# Design review: a nanobody against ribonuclease 3

The target is ribonuclease 3 from Fusobacteriota, possibly a single domain of it.

Target sequence: MKNLLDLEHKLNYYFNDRNLLKNALLHKSLGNERKEYKNQTNERLELLGDAVLDLIVAEYLYKSYKNASEGPIAKLKAMIVSEPILAKISRQIGVGKFLMLSRGEVMSGGRNRESILADSFEAILGAVYIDSNLDEARVFALSHIKQYIDHIEENEDILDFKSILQEYVQKEFKTVPTYELVAERGPDHMKEFEIQVIVGNYKEKAVARNKKKAEQLSAKALCIKLGVKYNEAL

Starting nanobody (VHH), numbered sequentially along the chain: EVQLVESGGGLVQTGGSLRLSCTASGSLSDFNSMGWYRQVPGTQYELVAGITNGGKTGYEDSVKGRFTISRDNAKNTLYLQMNSLKPEDTGMYYCAGRELYSNGLSWGQGTQVTVSS

A model of the two together, with the target as the first chain:
């Protein structure tokens, strides 16, 4: 297939055995349609990739979120490996146009189907694992997932940045953060709150649709400014 | 915005060699992967070689064994060593990088390679 090098480039991974990549892209609809593909479809690679992904993400979260309890971590893991997120990753890579689907599946929109796109990412990860090892699979998976971890964390309040900031500031400066409402904007039913957090000469602001969230976001911004370690680098 | 500038193209006889260079205005690590595309006028662009940040490489079948992609992170420079050149290798060669977190390609201006029979 003339485009496999381009897909490998988009994946940031070049296969030793390109047949593994081809098999990861081979949806069961085509295996049902074409006899020569019947036993080469991506379901076994998907099964393997699901296990590999679970391990990689759980390991990352264990190492990265030392001050979070198991409950929030389990929630974050479940969201990271969810069908919508994996499909979004596949869309950003552009996997859909490389999928090997039956004509009927293509005509029904299969190249953009969330379930097919999510399954294909897991299958590709399974293929990377077989083509190489767990260390390379970890690098591959995390390189595509990391940006979504930050997005999910912000939207789901997984980390308590107010508590993280307070612990750091008490230890380093012998004081506590102060939070102030500095502005309210917009109509009552769509109001936004601007909160400022202050620690000595350091301050940061954030805006959100409720005060509690604005406080958390301002604390996160100040943690970043102060270099507080709350998400250790991969 | 990182800019990419190619050099090293030219006219060469069949069987000859050229080394293309691509210098980035910033860090090469701003890209997930980098590669060399080529275009014969009136045709589609074709990726002929790619390299990851970790140094793993991939090649189109028609150039495998003849072309070698490499990078020097200290000099922010990507290379394409082209050996055993054929008239079919004639085209405009572009350095390109896949930006971190996006689907976008950053492209250079291109350098012409012409292989005479």
């Amino acid at each position: 297939m003339k485009n496999l090098l381009d897909l490998e480039h988009k994946l940031n991974y070049y296969f030793n055995d390109r047949n593994l990549l081809k098999n990861a892209l081979l949806h069961k609809s085509l295996g049902n349609e074409r006899k020569e593909y019947k036993n080469q479809t991506n379901e076994r690679l998907e099964l393997l990739g699901d296990a590999v992904l679970d391990l990689i993400v759980a390991e990352y979260l264990y190492k990265s979120y030392k001050n979070a309890s198991e409950g929030p971590i389990a929630k974050l893991k479940a969201m990271i490996v969810s069908e919508p997120i994996l499909a979004k990753i596949s869309r950003q890579i552009g996997v859909g146009k490389f999928l090997m689907l039956s004509r009927g599946e293509v005509m029904s929109g299969g190249r953009n189907r969330e379930s097919i796109l999510a399954d294909s990412f897991e299958a590709i990860l399974g293929a990377v694992y077989i083509d190489s090892n767990l260390d390379e699979a970890r690098v591959f998976a995390l390189s595509h997932i990391k940006q979504y971890i930050d997005h999910i964390e912000e939207n789901e309040d997984i980390l308590d940045f107010k508590s993280i900031l307070q612990e750091y500031v008490q230890k380093e400066f012998k004081t506590v953060p102060t939070y102030e409402l500095v502005a309210e904007r917009g109509p009552d039913h769509m109001k936004e709150f601007e909160i400022q957090v202050i620690v000595g000469n350091y301050k940061e602001k954030a805006v959100a649709r409720n005060k509690k969230k604005a406080e958390q976001l301002s604390a996160k911004a100040l943690c970043i400014k102060l270099g507080v370690k709350y998400n250790e680098a991969l | 915005e990182v800019q990419l500038v190619e050099s090293g193209g030219g006219l060469v006889q069949t069987g000859g060699s050229l080394r293309l260079s691509c210098t980035a205005s910033g860090s090469l690590s701003d890209f997930n992967s980098m590669g060399w595309y080529r275009q014969v006028p009136g045709t589609q662009y074709e990726l002929v070689a790619g390299i990851t940040n970790g140094g793993k490489t991939g090649y189109e079948d028609s150039v495998k064994g003849r072309f070698t992609i490499s990078r020097d992170n200290a000099k922010n420079t990507l290379y394409l060593q082209m050996n055993s050149l054929k008239p079919e290798d004639t085209g405009m060669y572009y350095c390109a990088g896949r930006e971190l977190y996006s689907n976008g390609l950053s492209w250079g201006q291109g350098t012409q390679v012409t292989v005479s029979s």

All structures and binding outcomes here are in silico predictions, not measurements.

## Trial 1: p.Asn53His

The edit puts histidine in place of the binder's Asn53, a CDR2 residue with no consistent target contact. With it applied, predicted binding goes down.

The model cannot place the variant on the target reliably, and the contacts do not explain why. The starting sequence remains the working design.

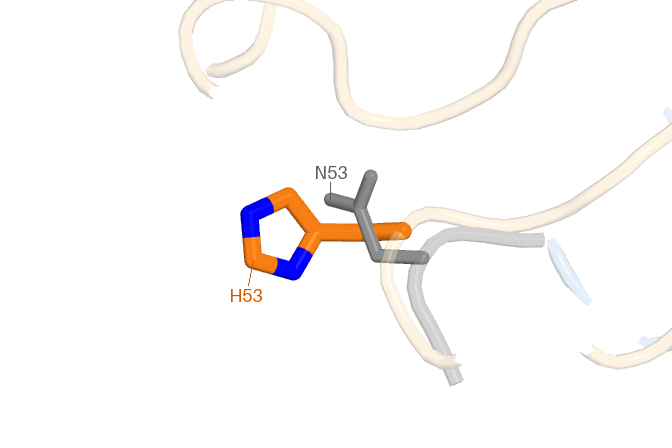
Close-up of p.Asn53His, with the old side chain gray and the new one orange; target residues, otherwise blue, are too distant to be drawn. These views use one predicted model apiece and draw its polar contacts as dashes; only those that persist from model to model count as bonds in the text.

## Trial 2: p.Ser33Leu

Leucine replaces Ser33 in CDR1, which hydrogen-bonds to the side chain and backbone of target His9. Our computation predicts essentially unchanged binding.

Leu33 rests against target His9, Asn12 and Tyr14. Elsewhere, binder Tyr37 gains a hydrogen bond to His9, while binder Arg98 stops packing against it. The new contacts probably just offset those lost, and the working design keeps serine.

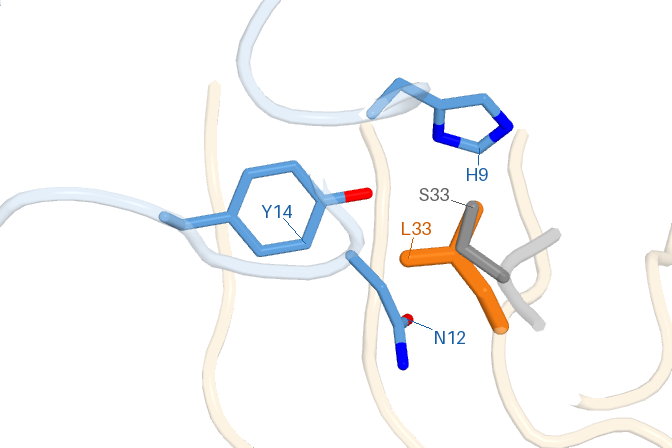
The p.Ser33Leu edit with target His9, Asn12 and Tyr14.

## Trial 3: p.Gly50Trp

Gly50 in CDR2, which only grazes target Tyr14, becomes tryptophan. If this edit is made, the nanobody is expected to bind far worse.

No dependable bound arrangement emerges. A likely reason is that the indole ring needs space that the target occupies, so Gly50 stays.

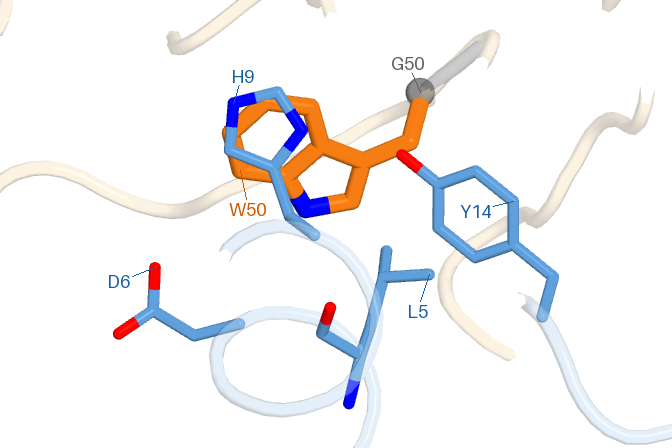
The p.Gly50Trp variant laid onto the earlier design's pose, with target Leu5, Asp6, His9 and Tyr14.

## Trial 4: p.Gly58Leu

This edit puts leucine at Gly58, a CDR2 residue in faint contact with target Leu5 and Tyr14. Frankly, the prediction looks like a large step backward.

The model finds no convincing complex. The glycine's light contact may reflect a close approach with no room for leucine. The edit is dropped.

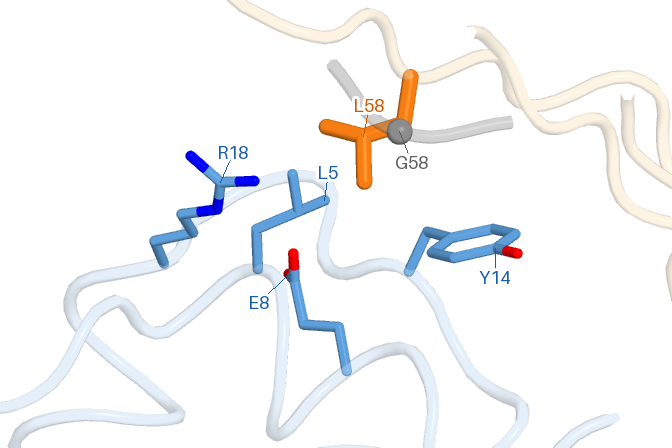
The p.Gly58Leu edit with target Leu5, Glu8, Tyr14 and Arg18.

## Trial 5: p.Thr52Tyr

Tyrosine replaces Thr52 in CDR2, which lies against Asn12 and Tyr14 in a target loop. With this edit, modelled binding falls.

The variant's placement is too uncertain to assign contacts. Compact threonine plausibly fits against the loop where a long aromatic side chain cannot, and the working design retains it.

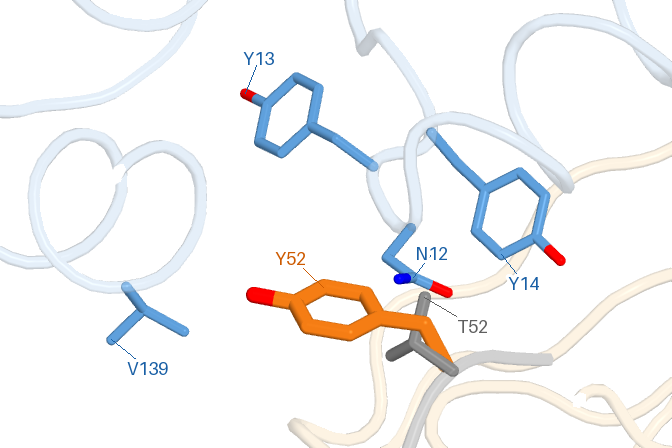
The p.Thr52Tyr edit with target Asn12, Tyr13, Tyr14 and Val139.

## Trial 6: p.Gly50Ser

Binder Gly50, with its marginal contact to target Tyr14, becomes serine. The edit is predicted to weaken binding greatly.

No reliable complex results. Since serine fares as badly as tryptophan, the position may have no room for any side chain, or may need a backbone shape that favors glycine. The edit is set aside.

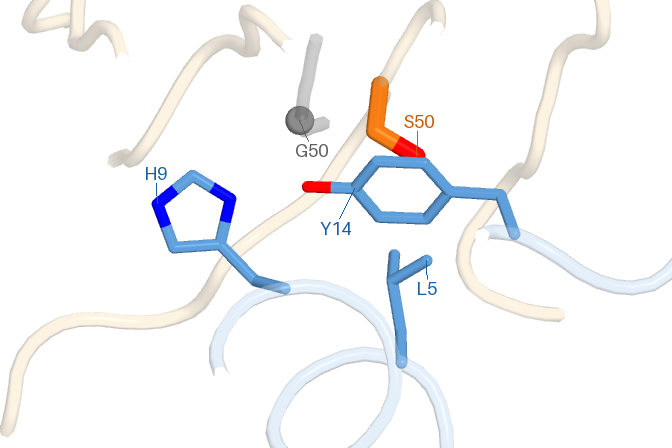
The p.Gly50Ser edit with target Leu5, His9 and Tyr14.

## Trial 7: p.Thr57Ala

Alanine replaces Thr57 in CDR2, which just brushes target Tyr14. If this edit is made, the nanobody is expected to bind far better.

Ala57 touches Tyr14 just as lightly, and binder Lys56 loses its packing against target Tyr13, so the contacts do not explain the gain. Possibly the smaller side chain lets CDR2 settle more easily against the target. Ala57 enters the working design.

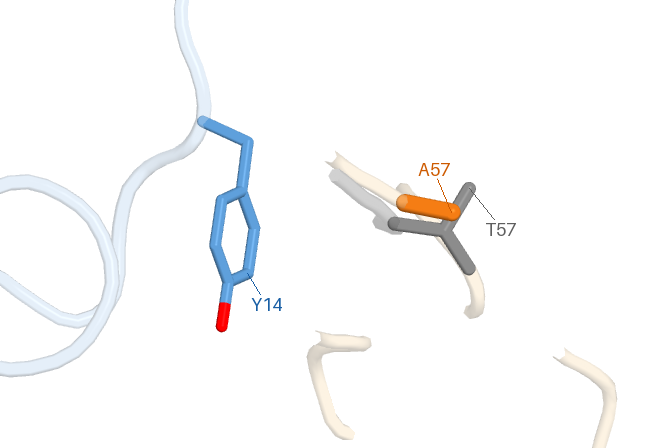
The p.Thr57Ala edit with target Tyr14.

## Trial 8: p.Tyr101Asn

Tyr101 in CDR3, which has no lasting contact with the target, becomes asparagine. In the prediction, this mutant looks like a wash.

Asn101 does not engage the target either, which probably accounts for the flat result. Elsewhere, binder Ile51 gains a backbone hydrogen bond to target Tyr14, and binder Asn32 loses its packing against target Asn12. The working design keeps Tyr101.

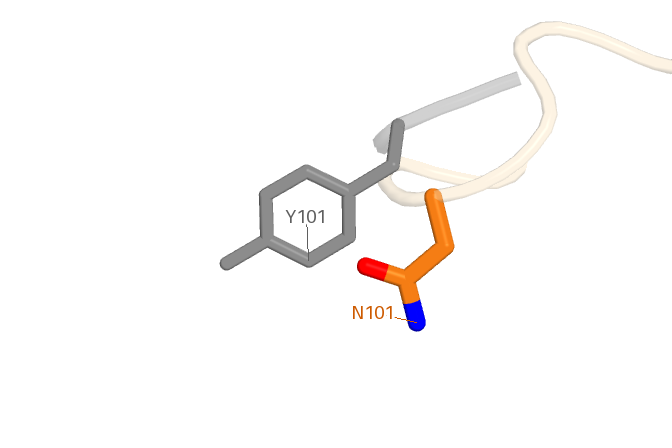
The p.Tyr101Asn edit, with no target residue near enough to draw.

## Trial 9: p.Ala57Leu

Leucine replaces the working design's Ala57, which skims target Tyr14. With the edit applied, computed binding drops sharply.

The model cannot settle on a bound position. Alanine now outperforms both polar threonine and nonpolar leucine, suggesting that small size matters more here than hydrophobicity. Ala57 stays.

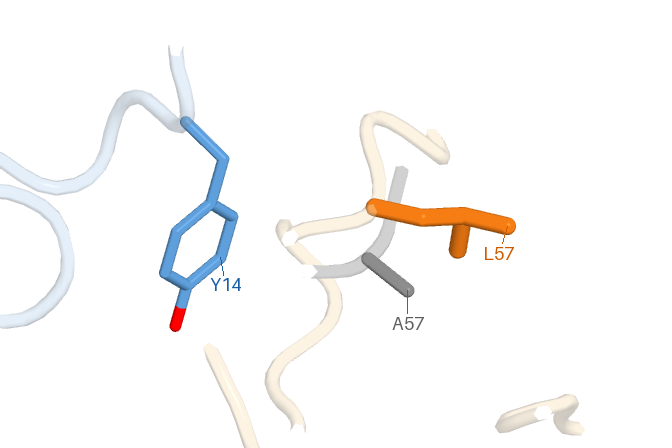
The p.Ala57Leu edit with target Tyr14.

## Trial 10: p.Lys56Arg

Arginine replaces Lys56 in CDR2. In the working design, this lysine hydrogen-bonds to target Asn16 and the Tyr14 backbone, and forms a salt bridge with target Asp131. Our computation predicts stronger binding for the edit.

Arg56 preserves those hydrogen bonds, lies against target Tyr13 and Tyr14, and pairs with Glu136 instead of Asp131. The backbone of binder Ile51 also gains a hydrogen bond to Tyr14. In exchange, binder Asn32 stops packing against target Asn12, and target His9 loses a hydrogen bond from binder Ser33 and packing from binder Arg98.

Arginine's longer reach and flat guanidinium group probably suit a patch that combines aromatic rings with acidic side chains. Arg56 joins Ala57 in the working design.

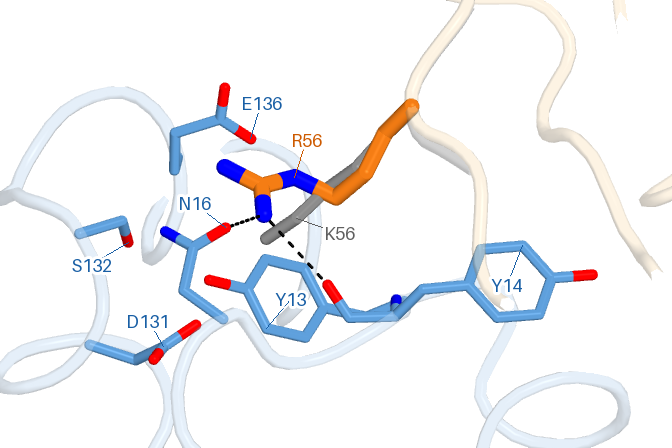
The p.Lys56Arg edit, with the old binder laid onto the new pose, beside target Tyr13, Tyr14, Asn16, Asp131, Ser132 and Glu136.

## Trial 11: p.Gly58Ile

Binder Gly58, lightly touching target Leu5 and Tyr14, becomes isoleucine. With this edit, the nanobody is predicted to bind much worse.

As with leucine, there is no trustworthy complex to inspect. Moving the branch point does not help, so bulk itself is the likely problem. The working design is unchanged.

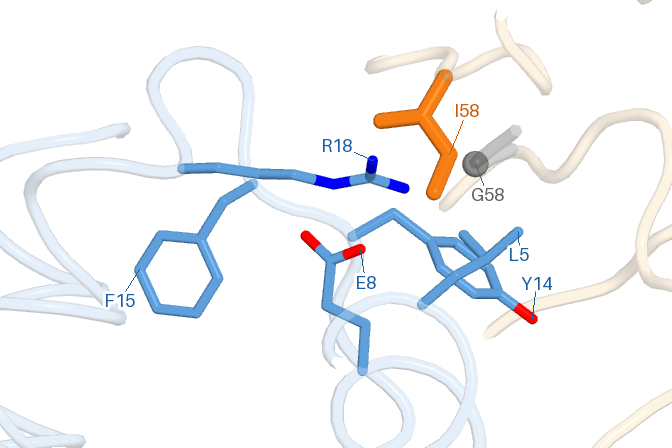
The p.Gly58Ile edit with target Leu5, Glu8, Tyr14, Phe15 and Arg18.

## Trial 12: p.Ser33Val

Valine replaces binder Ser33, which in the working design now only grazes target His9, Asn12 and Tyr14. As modelled, this mutant looks like an improvement.

Val33 nestles against His9 and Asn12. Binder Asn32 regains its packing with Asn12, while binder Thr52 gives up that contact. Serine had already lost its hydrogen bonds, so valine probably adds packing at little cost. Leucine was neutral here, but it displaced a serine that still made those bonds, so the difference could reflect either context or side-chain shape. Val33 is carried forward.

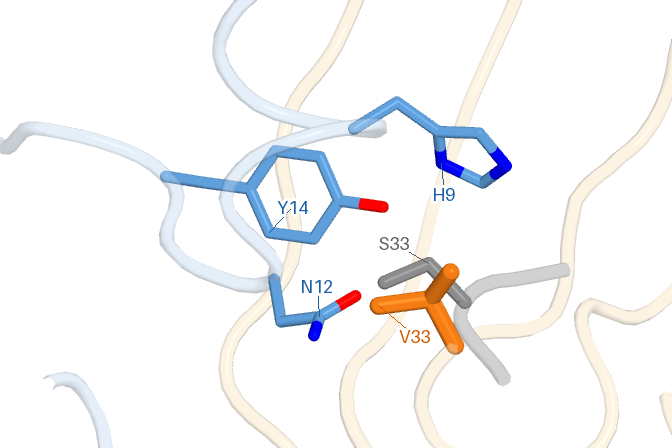
The p.Ser33Val edit with target His9, Asn12 and Tyr14.

## Trial 13: p.Gly50Val

This edit puts valine at binder Gly50, now in glancing contact with target His9 and Tyr14. Once it is applied, predicted binding falls steeply.

The model yields no credible placement. Aromatic, small polar and branched side chains all do badly here, supporting the inference that the fit depends on glycine. Gly50 is retained.

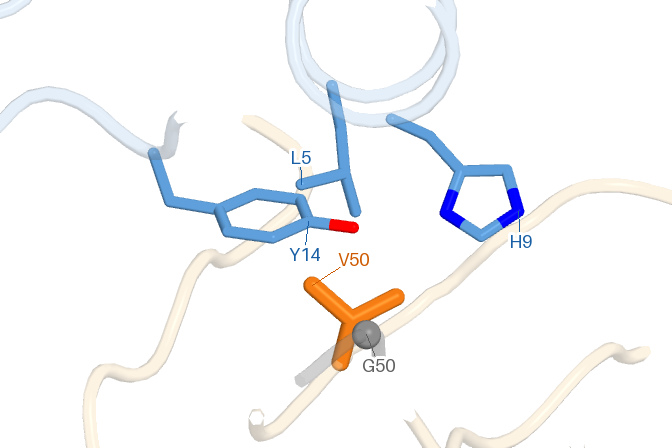
The p.Gly50Val edit with target Leu5, His9 and Tyr14.

## Trial 14: p.Gly58Gln

Glutamine replaces binder Gly58, which still brushes target Leu5 and Tyr14. The edit is computed to weaken binding severely.

The bound arrangement is again uncertain. A flexible polar side chain shares the fate of leucine and isoleucine, pointing to limited space or backbone geometry rather than polarity. The working design keeps glycine.

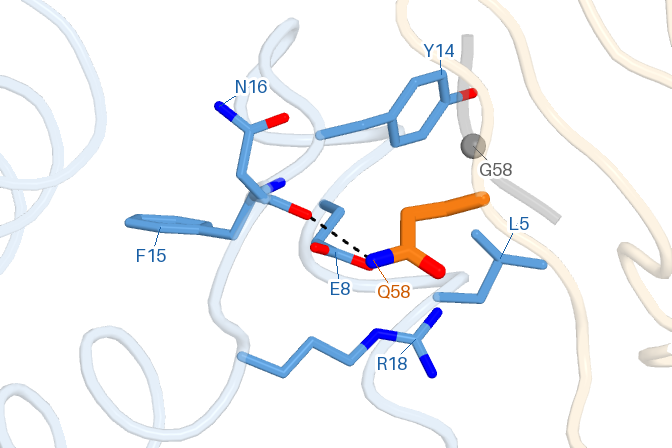
The p.Gly58Gln edit with target Leu5, Glu8, Tyr14, Phe15, Asn16 and Arg18.

## The final design

The best design combines p.Ser33Val, p.Lys56Arg and p.Thr57Ala. It is predicted to bind far better than the starting nanobody, and its interface is modelled with confidence.

Final sequence: EVQLVESGGGLVQTGGSLRLSCTASGSLSDFNVMGWYRQVPGTQYELVAGITNGGRAGYEDSVKGRFTISRDNAKNTLYLQMNSLKPEDTGMYYCAGRELYSNGLSWGQGTQVTVSS

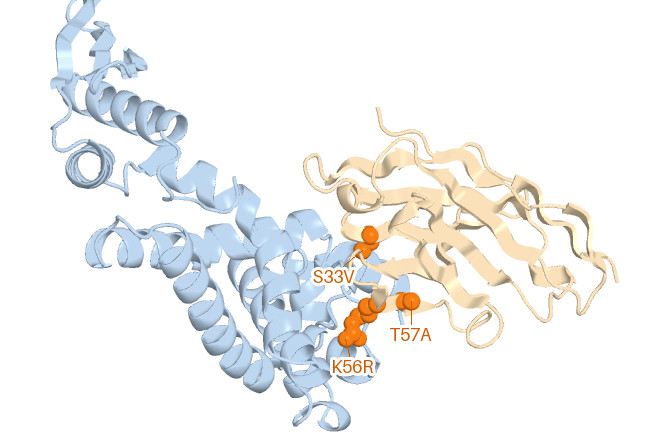
The whole final complex, with the target pale blue, the binder pale orange and the side chains that differ from the start as orange spheres.

## What this target wants from a binder

The predictions favor a binder whose CDR2 lies close against the target loop from Asn12 to Asn16. Target Tyr14 is central: it packs with binder Thr52 and Arg56 and hydrogen-bonds to the Ile51 backbone. At binder position 56, arginine is preferred to lysine, and it also reaches target Tyr13, Asn16 and Glu136.

Beside that loop, the predictions favor compact, nonpolar valine at binder position 33, covering target His9 and Asn12, with binder Asn32 alongside. Binder Leu47 meets the helical Leu5 and His9, and binder Arg98 hydrogen-bonds to the His9 backbone. Target Arg18 is held by the binder's Tyr59 backbone and acidic Asp61. These supporting residues are untested by edits, so their ideal side chains remain unknown.

Above all, the predictions favor keeping the binder small where it seems to approach closely: glycine at 50 and 58, and alanine at 57. They argue against treating light contacts there as gaps to fill, and, less strongly, against tyrosine at 52 and histidine at 53.